Mutations in an antibody Fv against Protein L

The target is Protein L from Pseudomonadota, possibly a single domain of it: MAYYNDGKYLKQQTGAEFDVLHKPGQVAPHSGIYRCEVCSGSAVSTKGNPLPPQDHHEHRAYDNKPILWRLVVKAHYN

The starting Fv, numbered sequentially along each chain, is: VH: EVQLEESGPELVRPGTSVKISCKASGYTSKNTFIGWVKQRPGHGFEWIGDIEPGHVYATNNEKFRGKAILTADTSSSTAYMQLSSLTSEDSAVYFCAREELIPDSNFYWGQGTSVTVSS VL: DIVLTQAAFSNPVTLGASASISCRSSKSLSYSNGSSQLYWYLQKPGQSPQLLIYQASKLASGAPDRFSGSGSGTDFTLRISRVEAEDVGVYYCAQDWWYPYTFGGGTKLEIK

Folding the sequences together gives this model.
């Protein structure tokens, strides 16, 4: 989970980019915070760079299910 | 049981395009990916890309950017791959495969679609 | 891309004997606990691939229990006890550790 203090600095939006699951090694389509679908851990990724690798963390409590990344906070700069 | 039925064989000319379909029976749009794989003699299997049905976003292998376009129609449980600017290098058997996200213990493969590009 | 390497042919085996097929990865496919993201497929002549083993050592649903997998890191082995005529085909290892997914070149099982 990503933590924040004051929600007035965050803008809630809808968009297809928030509903997509990404695999380790896939290029991040947007800069932002990605959340692991299995365990809720998070990572920061930059548009154009690969999403974090499969050994970023382990899911022993979940039968070693592989990591899938979901964009949860998109960085905006135009 | 989940089954994937691909469209029939294609004989096409160089420079044209072809669109291959993959229809799932018993298909659910949640928690699955439909992947596409190319098999040529002497070149083994190559992962082309995949698409998450219900979301029109597709992620392709960079080797196939500009060659393959993946789409899906959840209402008909059908995924599509369009190959463009065909050359003899595109002659292959193309498989679709259903990848289950949770648990990731099974892949269901279509029967394959033969594409032959000849002058 | 992660390269998976297999020999093109296994040693020919008699029916009922054991066979082993090797796969080597250009990068580790394993977590620190030794669990691995490696798959074994069988493609019988004229058919689509059939999953036999996932996570390097776990038997897929519907796969015969004479198939087993072992290995970690970069070296993996598929073992077939009591080879049957229906086991003829090409065996592929595959990885989902790092996108794009990649396959070994395949190993053909021959029965003498």
């Amino acid at each position: 989970m990503a933590y924040y203090n004051d929600g007035k600095y965050l803008k809630q939006q809808t968009g297809a980019e928030f509903d997509v699951l990404h695999k380790p090694g896939q290029v991040a389509p947007h800069s932002g915070i990605y959340r692991c679908e299995v365990c809720s851990g998070s990572a920061v990724s930059t548009k154009g760079n690969p999403l974090p690798p499969q050994d970023h963390h382990e899911h022993r409590a979940y039968d070693n299910k592989p990591i899938l990344w979901r964009l949860v906070v998109k960085a905006h700069y135009n | 049981e989940v089954q994937l039925e691909e469209s029939g064989p294609e004989l096409v000319r160089p420079g044209t395009s072809v669109k291959i379909s993959c229809k799932a029976s018993g298909y659910t749009s949640k928690n699955t990916f439909i992947g596409w794989v190319k098999q040529r003699p002497g070149h083994g299997f190559e992962w082309i890309g995949d698409i998450e049905p219900g979301h029109v976003y597709a992620t392709n292998n960079e080797k196939f950017r500009g060659k393959a376009i993946l789409t899906a129609d959840t209402s008909s449980s059908t995924a599509y791959m369009q190959l463009s600017s065909l050359t003899s290098e595109d002659s292959a058997v193309y498989f679709c495969a259903r990848e289950e996200l949770i648990p990731d213990s099974n892949f269901y493969w279509g029967q394959g679609t033969s594409v032959t590009v000849s002058s | 891309d992660i390269v998976l390497t297999q020999a093109a042919f296994s040693n020919p085996v008699t029916l009922g004997a054991s066979a082993s097929i090797s796969c080597r990865s250009s990068k580790s496919l394993s977590y620190s606990n030794g669990s691995s993201q490696l798959y074994w497929y069988l493609q019988k002549p004229g058919q689509s691939p059939q999953l036999l083993i996932y996570q390097a050592s776990k038997l897929a649903s519907g796969a015969p229990d004479r198939f087993s997998g072992s290995g970690s890191g970069t070296d993996f082995t598929l073992r077939i006890s009591r080879v049957e005529a229906e086991d003829v085909g090409v065996y592929y290892c595959a990885q989902d550790w790092w996108y794009p997914y990649t396959f070994g070149g395949g190993t053909k099982l021959e029965i003498k």

All structures and binding outcomes here are computed predictions, and none comes from an assay.

Step 1 puts arginine in place of heavy Tyr57, glutamine in place of light Tyr31, arginine in place of light Asn33 and histidine in place of light Tyr99. Computed against the reference, initially the starting design, the outcome is strongly negative for binding. In the reference, heavy Tyr57 rests on target Val20 and His22, light Tyr31 on target Gln54 and Glu58, light Asn33 on target Arg60, and light Tyr99 on target Lys23, Gly25 and Gln26. The variant has no reliable pose. Losing the tyrosine rings or placing arginine beside target Arg60 could each contribute.

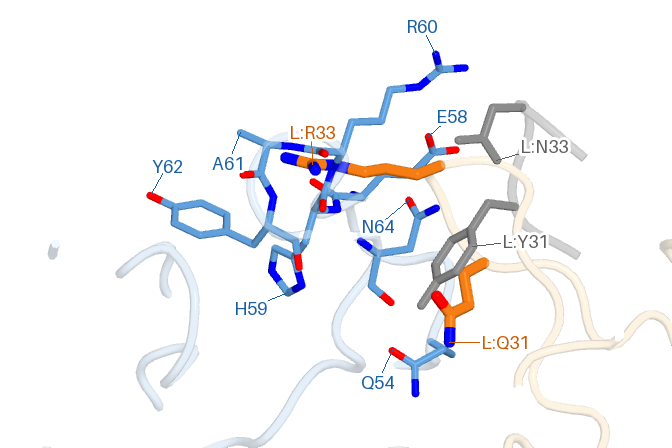
Glutamine in place of light Tyr31 and arginine in place of light Asn33, overlaid on the earlier pose near target Gln54, Glu58 and Arg60, with old side chains gray, new ones orange and the target blue. Each close-up shows one of several predicted models, with close polar atoms joined by dashes; the description keeps to bonds found in a majority of the models.

Step 2 tries tryptophan in place of light Gln37, in CDR-L1. With this mutation, the binder is expected to bind more tightly. The glutamine's hydrogen bond to the backbone of target Asn64 gives way to packing against target Gln54 and Pro66, suggesting that a broad ring suits these loops. Light Trp97 gains contact with target Pro53 and hydrogen bonds to target Gln54 and Asp55, although light Tyr31 lets go of target Gln54. This variant becomes the reference.

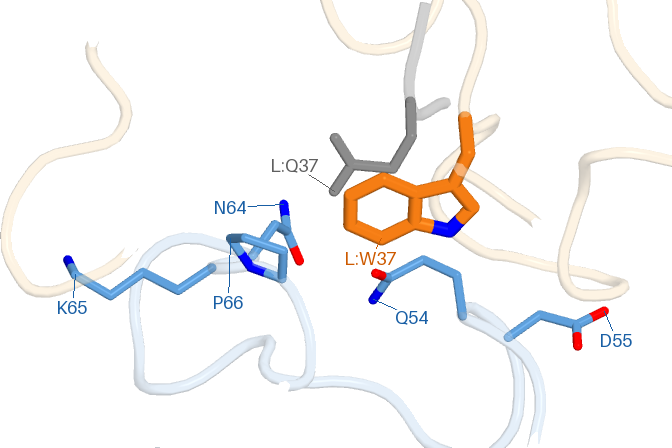
Tryptophan in place of light Gln37, with target Gln54, Asn64 and Pro66.

Step 3 places glycine at heavy Tyr57, histidine at light Asn33, tyrosine at light Lys58 and phenylalanine at light Tyr101. Predicted binding is far down against the reference, and no pose can be trusted. Light Asn33 and Lys58 only graze the target beforehand. Glycine removes the ring lying on target Val20 and His22, and phenylalanine lacks the hydroxyl that bonds to target Lys23. These seem the likelier costs, but neither is isolated.

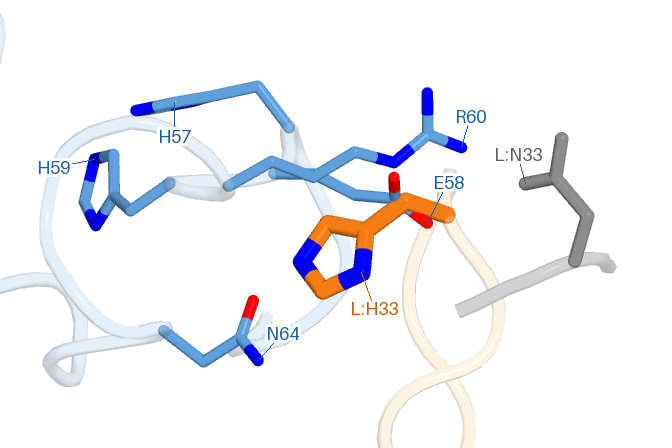
Histidine in place of light Asn33, overlaid on the earlier pose near target Glu58 and Arg60.

Step 4 examines tyrosine in place of heavy Phe33, leucine in place of heavy His55, serine in place of light Asn33 and alanine in place of light Ser36. The computed result is a gain in binding over the reference. In CDR-H1, heavy Phe33 packs against target Leu21, Lys23 and Leu68. The tyrosine keeps the Lys23 contact and hydrogen bonds to target Gln26 and the backbone of target Leu21.

In CDR-H2, heavy His55 touches target Asp19, whereas the leucine lies against target Ala16 and Glu17, in a helix, and Val20. Light Ser33 turns a glancing contact into a hydrogen bond with target Glu58 and packing on Arg60, while light position 36 stays out of contact. Light Tyr31 bonds to target Gln54 again, and heavy Glu52 loses its bond to the target Leu21 backbone. The credit cannot be divided, and all four mutations enter the reference.

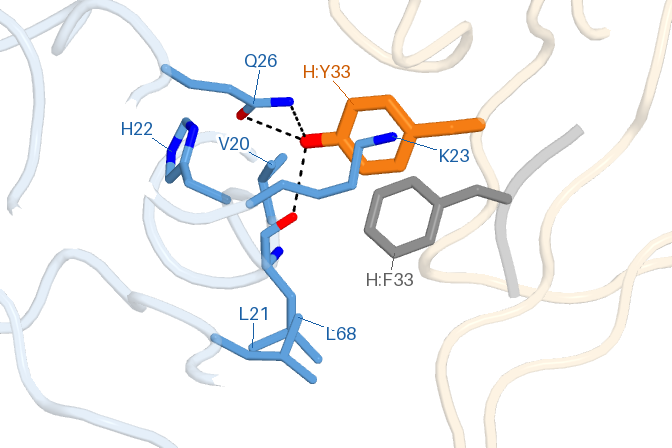
Tyrosine in place of heavy Phe33, with target Leu21, Lys23 and Gln26.

Step 5 puts arginine in place of heavy Ile102, in CDR-H3. Predicted binding deteriorates sharply. The isoleucine packs against target Leu21, and the variant finds no dependable pose. A long, charged side chain is probably a poor partner for this hydrophobic residue.

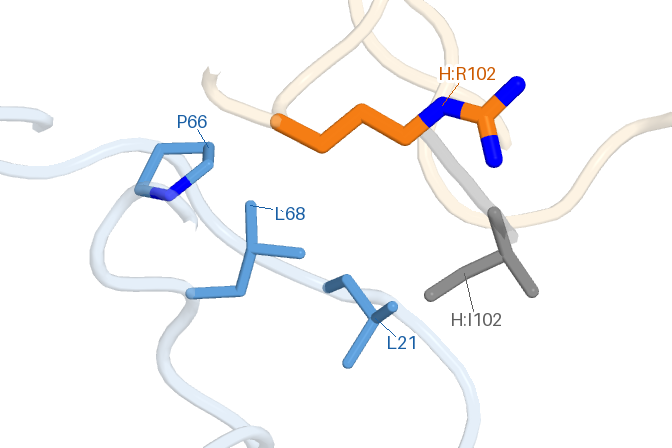
Arginine in place of heavy Ile102, overlaid on the earlier pose near target Leu21, Pro66 and Leu68.

Step 6 tries threonine in place of heavy Tyr57, in CDR-H2. Modeling suggests that the binder loses affinity. The tyrosine spans target Val20, His22 and Pro29, while the threonine makes no lasting contact, presumably because it is too short. Heavy Lys30 and Asn31 pick up polar contacts with target Asp19, but these apparently do not compensate.

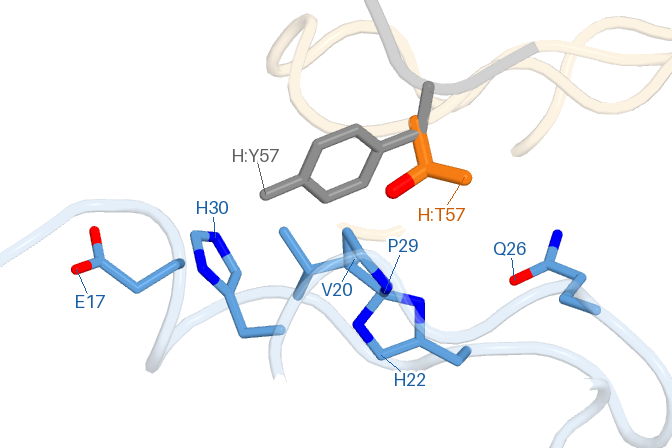
Threonine in place of heavy Tyr57, with target Val20, His22 and Pro29.

Step 7 puts arginine in place of heavy Tyr33. Computed against the reference, the outcome is heavily negative for binding, with no credible pose. The tyrosine's packing on target Lys23 and its hydrogen bonds to target Leu21 and Gln26 are given up for a positive charge beside that lysine. Since phenylalanine also fits here in earlier designs, the position seems to call for an uncharged ring.

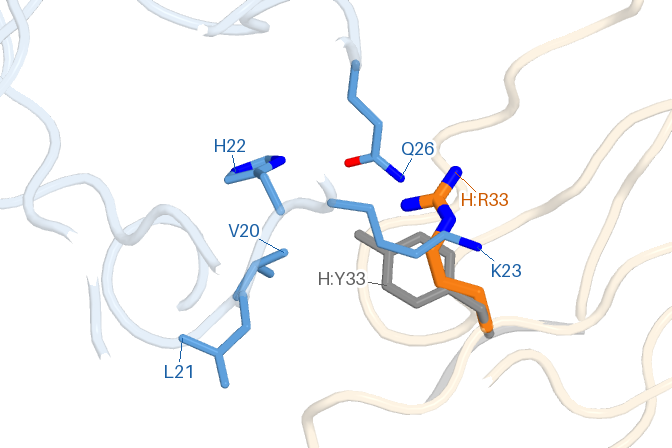
Arginine in place of heavy Tyr33, overlaid on the earlier pose near target Leu21, Lys23 and Gln26.

Step 8 tries alanine in place of light Tyr99, in CDR-L3. With it, the binder is expected to bind much less tightly. The tyrosine covers the target strand at Gly25 and Gln26 and hydrogen bonds to the latter, while the variant's pose is uncertain. Glycine leaves backbone exposed for a flat ring to lie on, and a methyl group likely cannot cover that surface.

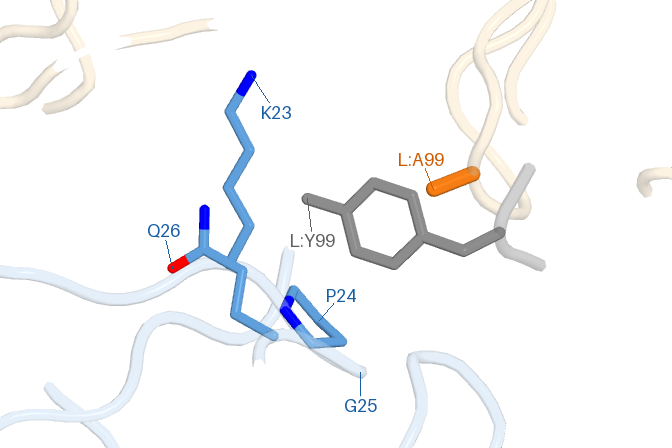
Alanine in place of light Tyr99, with target Lys23 through Gln26.

Step 9 puts serine in place of light Trp97, also in CDR-L3. Modeled binding is well down against the reference. The tryptophan packs along target Gln54 and Asp55, whereas the serine just brushes Gln54. Light Tyr31 and Ser35 also lose hydrogen bonds, to target His57 and Glu58 respectively. The large ring may both cover this polar loop and steady the neighboring CDR-L1.

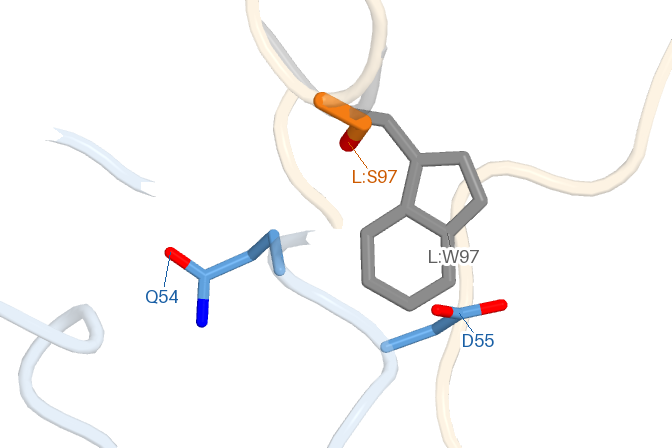
Serine in place of light Trp97, with target Gln54 and Asp55.

Step 10 examines glutamate in place of heavy Pro103, in CDR-H3. The predicted result for binding is near parity with the reference. The proline only skims target Lys65, and the glutamate forms no steady contact despite its complementary charge. The position appears peripheral, and the mutation is not kept.

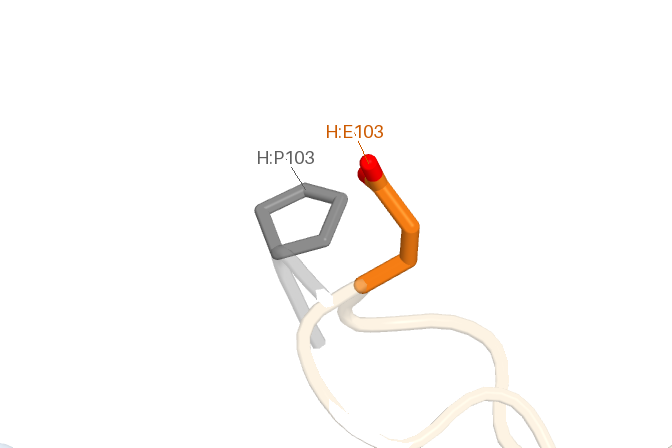
Glutamate in place of heavy Pro103, with no target residue near enough to draw.

Step 11 places glycine at heavy Leu55, tyrosine at heavy Glu99, glycine at heavy Ser105 and threonine at light Tyr101. Computed binding deteriorates. Heavy position 55 no longer reaches target Ala16, Glu17 or Val20, though heavy Val56 and Tyr57 take up some contact with the helix. The salt bridge from heavy Glu99 to target Lys23 becomes a faint touch, and heavy Tyr33 loses its packing on that lysine. The other two mutations remove only marginal contacts, so the lost salt bridge and leucine packing are the more plausible causes.

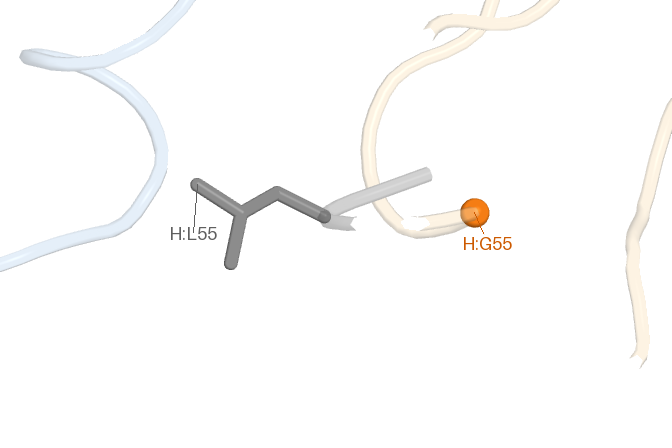
Glycine in place of heavy Leu55, with the old binder overlaid on the new pose and no target residue near enough to draw.

Step 12 places glutamine at heavy Asn31, isoleucine at heavy Leu55, phenylalanine at heavy Asp104 and phenylalanine at light Tyr101. Modeling suggests a large loss of affinity and yields no convincing pose. The clearest chemical change is at heavy Asp104, whose salt bridge to target Lys65 phenylalanine cannot make. The others are conservative, but could disturb the fit of heavy Asn31 on target Leu21, heavy Leu55 on the target helix, or light Tyr101 near target Lys23.

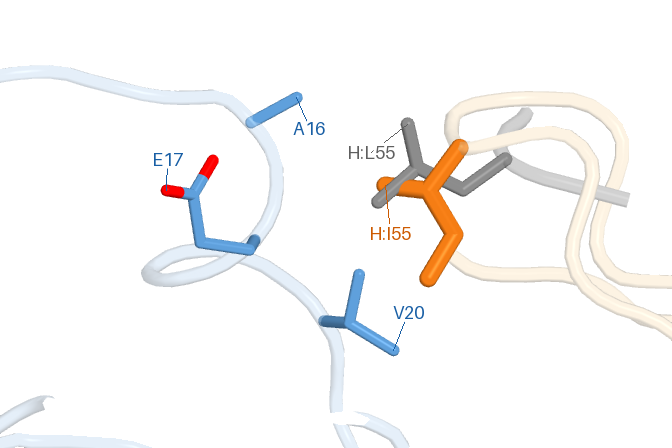
Isoleucine in place of heavy Leu55, with target Ala16, Glu17 and Val20.

Step 13 tries isoleucine in place of heavy Ala58, in CDR-H2. Computed against the reference, the outcome is positive for binding. Neither residue holds a steady contact with the target, so the contacts do not explain the gain. The larger side chain might support the loop carrying heavy Leu55 and Tyr57. The mutation joins the reference.

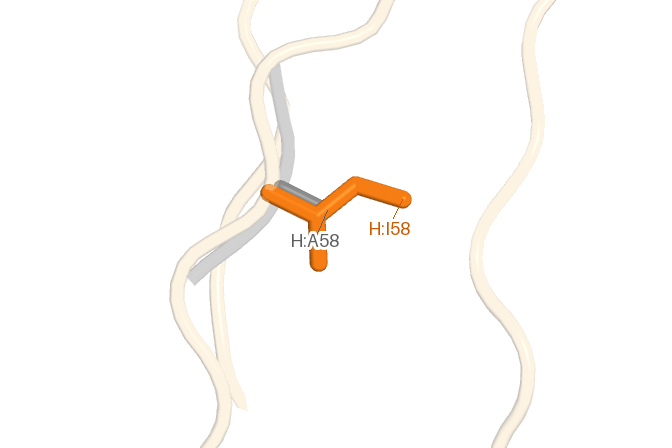
Isoleucine in place of heavy Ala58, with no target residue near enough to draw.

Step 14 again puts arginine in place of heavy Ile102, now on the updated reference. The binder is expected to bind far less tightly. As in step 5, a charged group replaces the hydrophobic partner of target Leu21 and no reliable pose emerges, which supports the same reading.

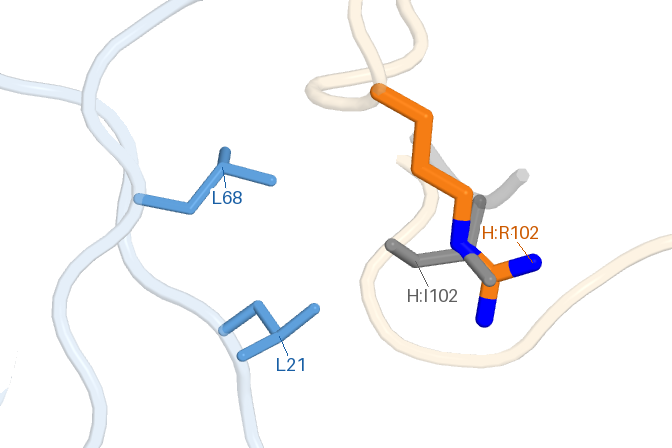
Arginine in place of heavy Ile102, overlaid on the earlier pose near target Leu21 and Leu68.

Step 15 places arginine at heavy Tyr33, aspartate at heavy Glu52, phenylalanine at light Tyr31 and valine at light Ser33. Predicted binding is sharply down against the reference, with the pose unresolved. The arginine is already costly alone in step 7, so the others are hard to judge. Aspartate shortens a side chain resting on target Val20. Light Tyr31 hydrogen bonds to target Gln54 and His57, and light Ser33 to target Glu58, and both replacements lack a hydroxyl.

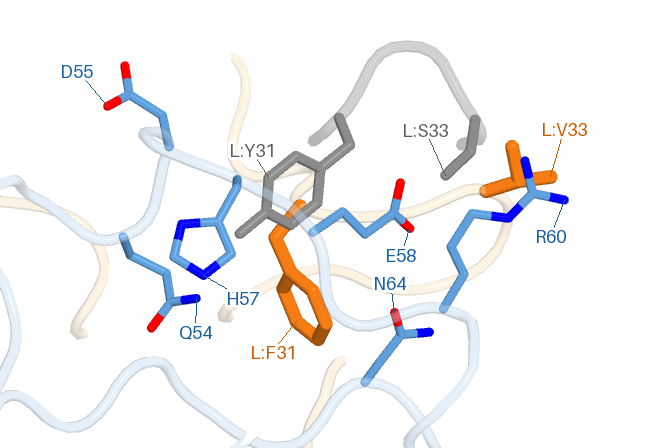
Phenylalanine in place of light Tyr31 and valine in place of light Ser33, overlaid on the earlier pose near target Gln54, His57 and Glu58.

Step 16 examines phenylalanine in place of heavy Tyr33, threonine in place of heavy Ser105, leucine in place of light Ser35 and phenylalanine in place of light Tyr99. The modeled result is a large loss of binding, without a trustworthy pose. Leucine cannot make the hydrogen bonds of light Ser35 to target Glu58 and Asn64. Both phenylalanines drop a hydroxyl near target Gln26, and heavy Ser105 only grazes target Pro66. Heavy Phe33 is tolerated in the starting design, so that reversion is unlikely to be the whole cause.

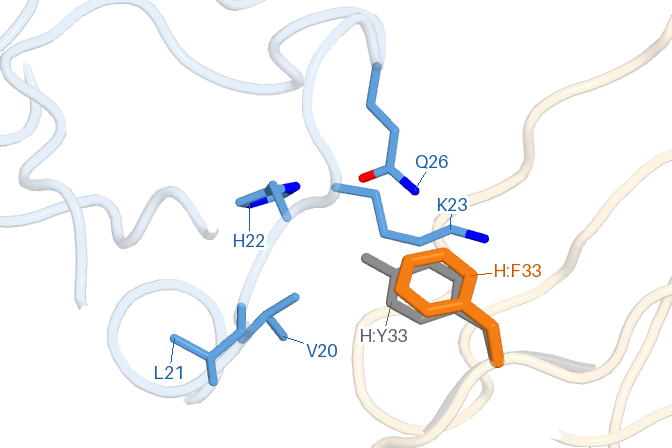
Phenylalanine in place of heavy Tyr33, overlaid on the earlier pose near target Leu21, Lys23 and Gln26.

Step 17 places phenylalanine at light Tyr31, arginine at light Ser35, leucine at light Tyr99 and glutamate at light Tyr101. Computed binding deteriorates severely, and the pose is again uncertain. CDR-L1 gives up hydroxyls facing target Gln54, Glu58 and Asn64, and CDR-L3 loses its ring over target Gly25 and Gln26. The new charges could in principle pair with target Glu58 and Lys23, but they do not rescue the combination.

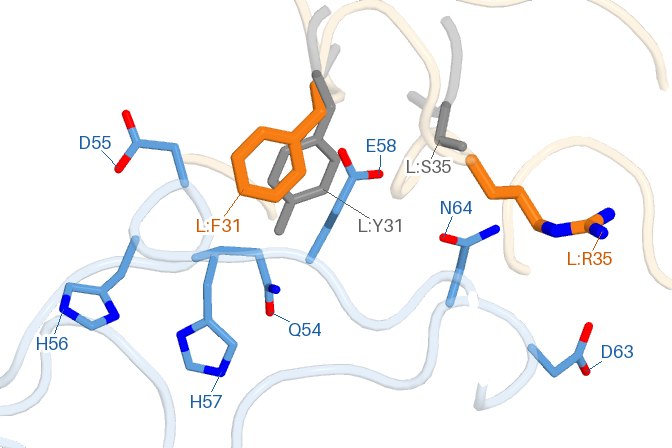
Phenylalanine in place of light Tyr31 and arginine in place of light Ser35, with target Gln54, Glu58 and Asn64.

The best design is the reference from step 13, predicted to bind far better than the start, with a moderately confident interface. It carries heavy Tyr33, Leu55 and Ile58, and light Ser33, Ala36 and Trp37: VH: EVQLEESGPELVRPGTSVKISCKASGYTSKNTYIGWVKQRPGHGFEWIGDIEPGLVYITNNEKFRGKAILTADTSSSTAYMQLSSLTSEDSAVYFCAREELIPDSNFYWGQGTSVTVSS VL: DIVLTQAAFSNPVTLGASASISCRSSKSLSYSSGSAWLYWYLQKPGQSPQLLIYQASKLASGAPDRFSGSGSGTDFTLRISRVEAEDVGVYYCAQDWWYPYTFGGGTKLEIK

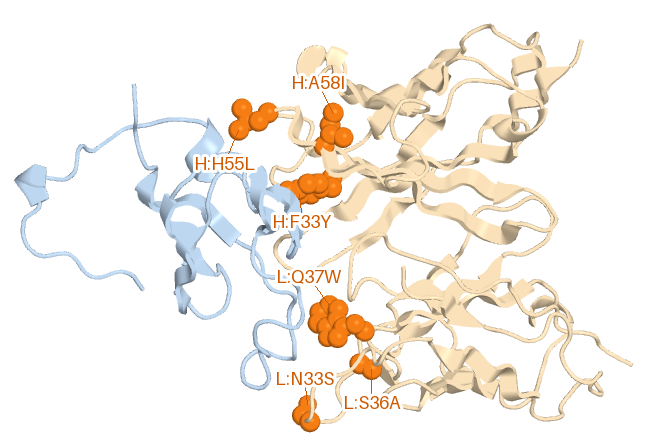
The final complex, with the target pale blue, the binder pale orange and the side chains that differ from the start as orange spheres.

The predictions favor a heavy chain that meets the target stretch from Ala16 to Pro29 with rings and hydrophobic side chains: an aromatic at heavy 57 over target Val20, His22 and Pro29, isoleucine at heavy 102 against target Leu21, and tyrosine at heavy 33 beside target Lys23 and Gln26. Leucine at heavy 55 fits the target helix, though it is never tested alone. The target's lysines are paired with acids, Lys23 with heavy Asp50 and Glu99, and Lys65 with heavy Asp104.

On the light chain, the predictions favor large rings: Trp37 against target Gln54 and Pro66, Trp97 along target Gln54 and Asp55, and Tyr99 over target Gly25 and Gln26. Hydroxyls at light 31, 33 and 35 appear to suit the polar target loops around Gln54, Glu58 and Asn64, although that evidence comes from combined mutations. Isoleucine at heavy 58 is favored without any direct contact. The clearest things to avoid, by these predictions, are arginine at heavy 33 or 102 and small side chains in place of the rings at heavy 57, light 97 and light 99.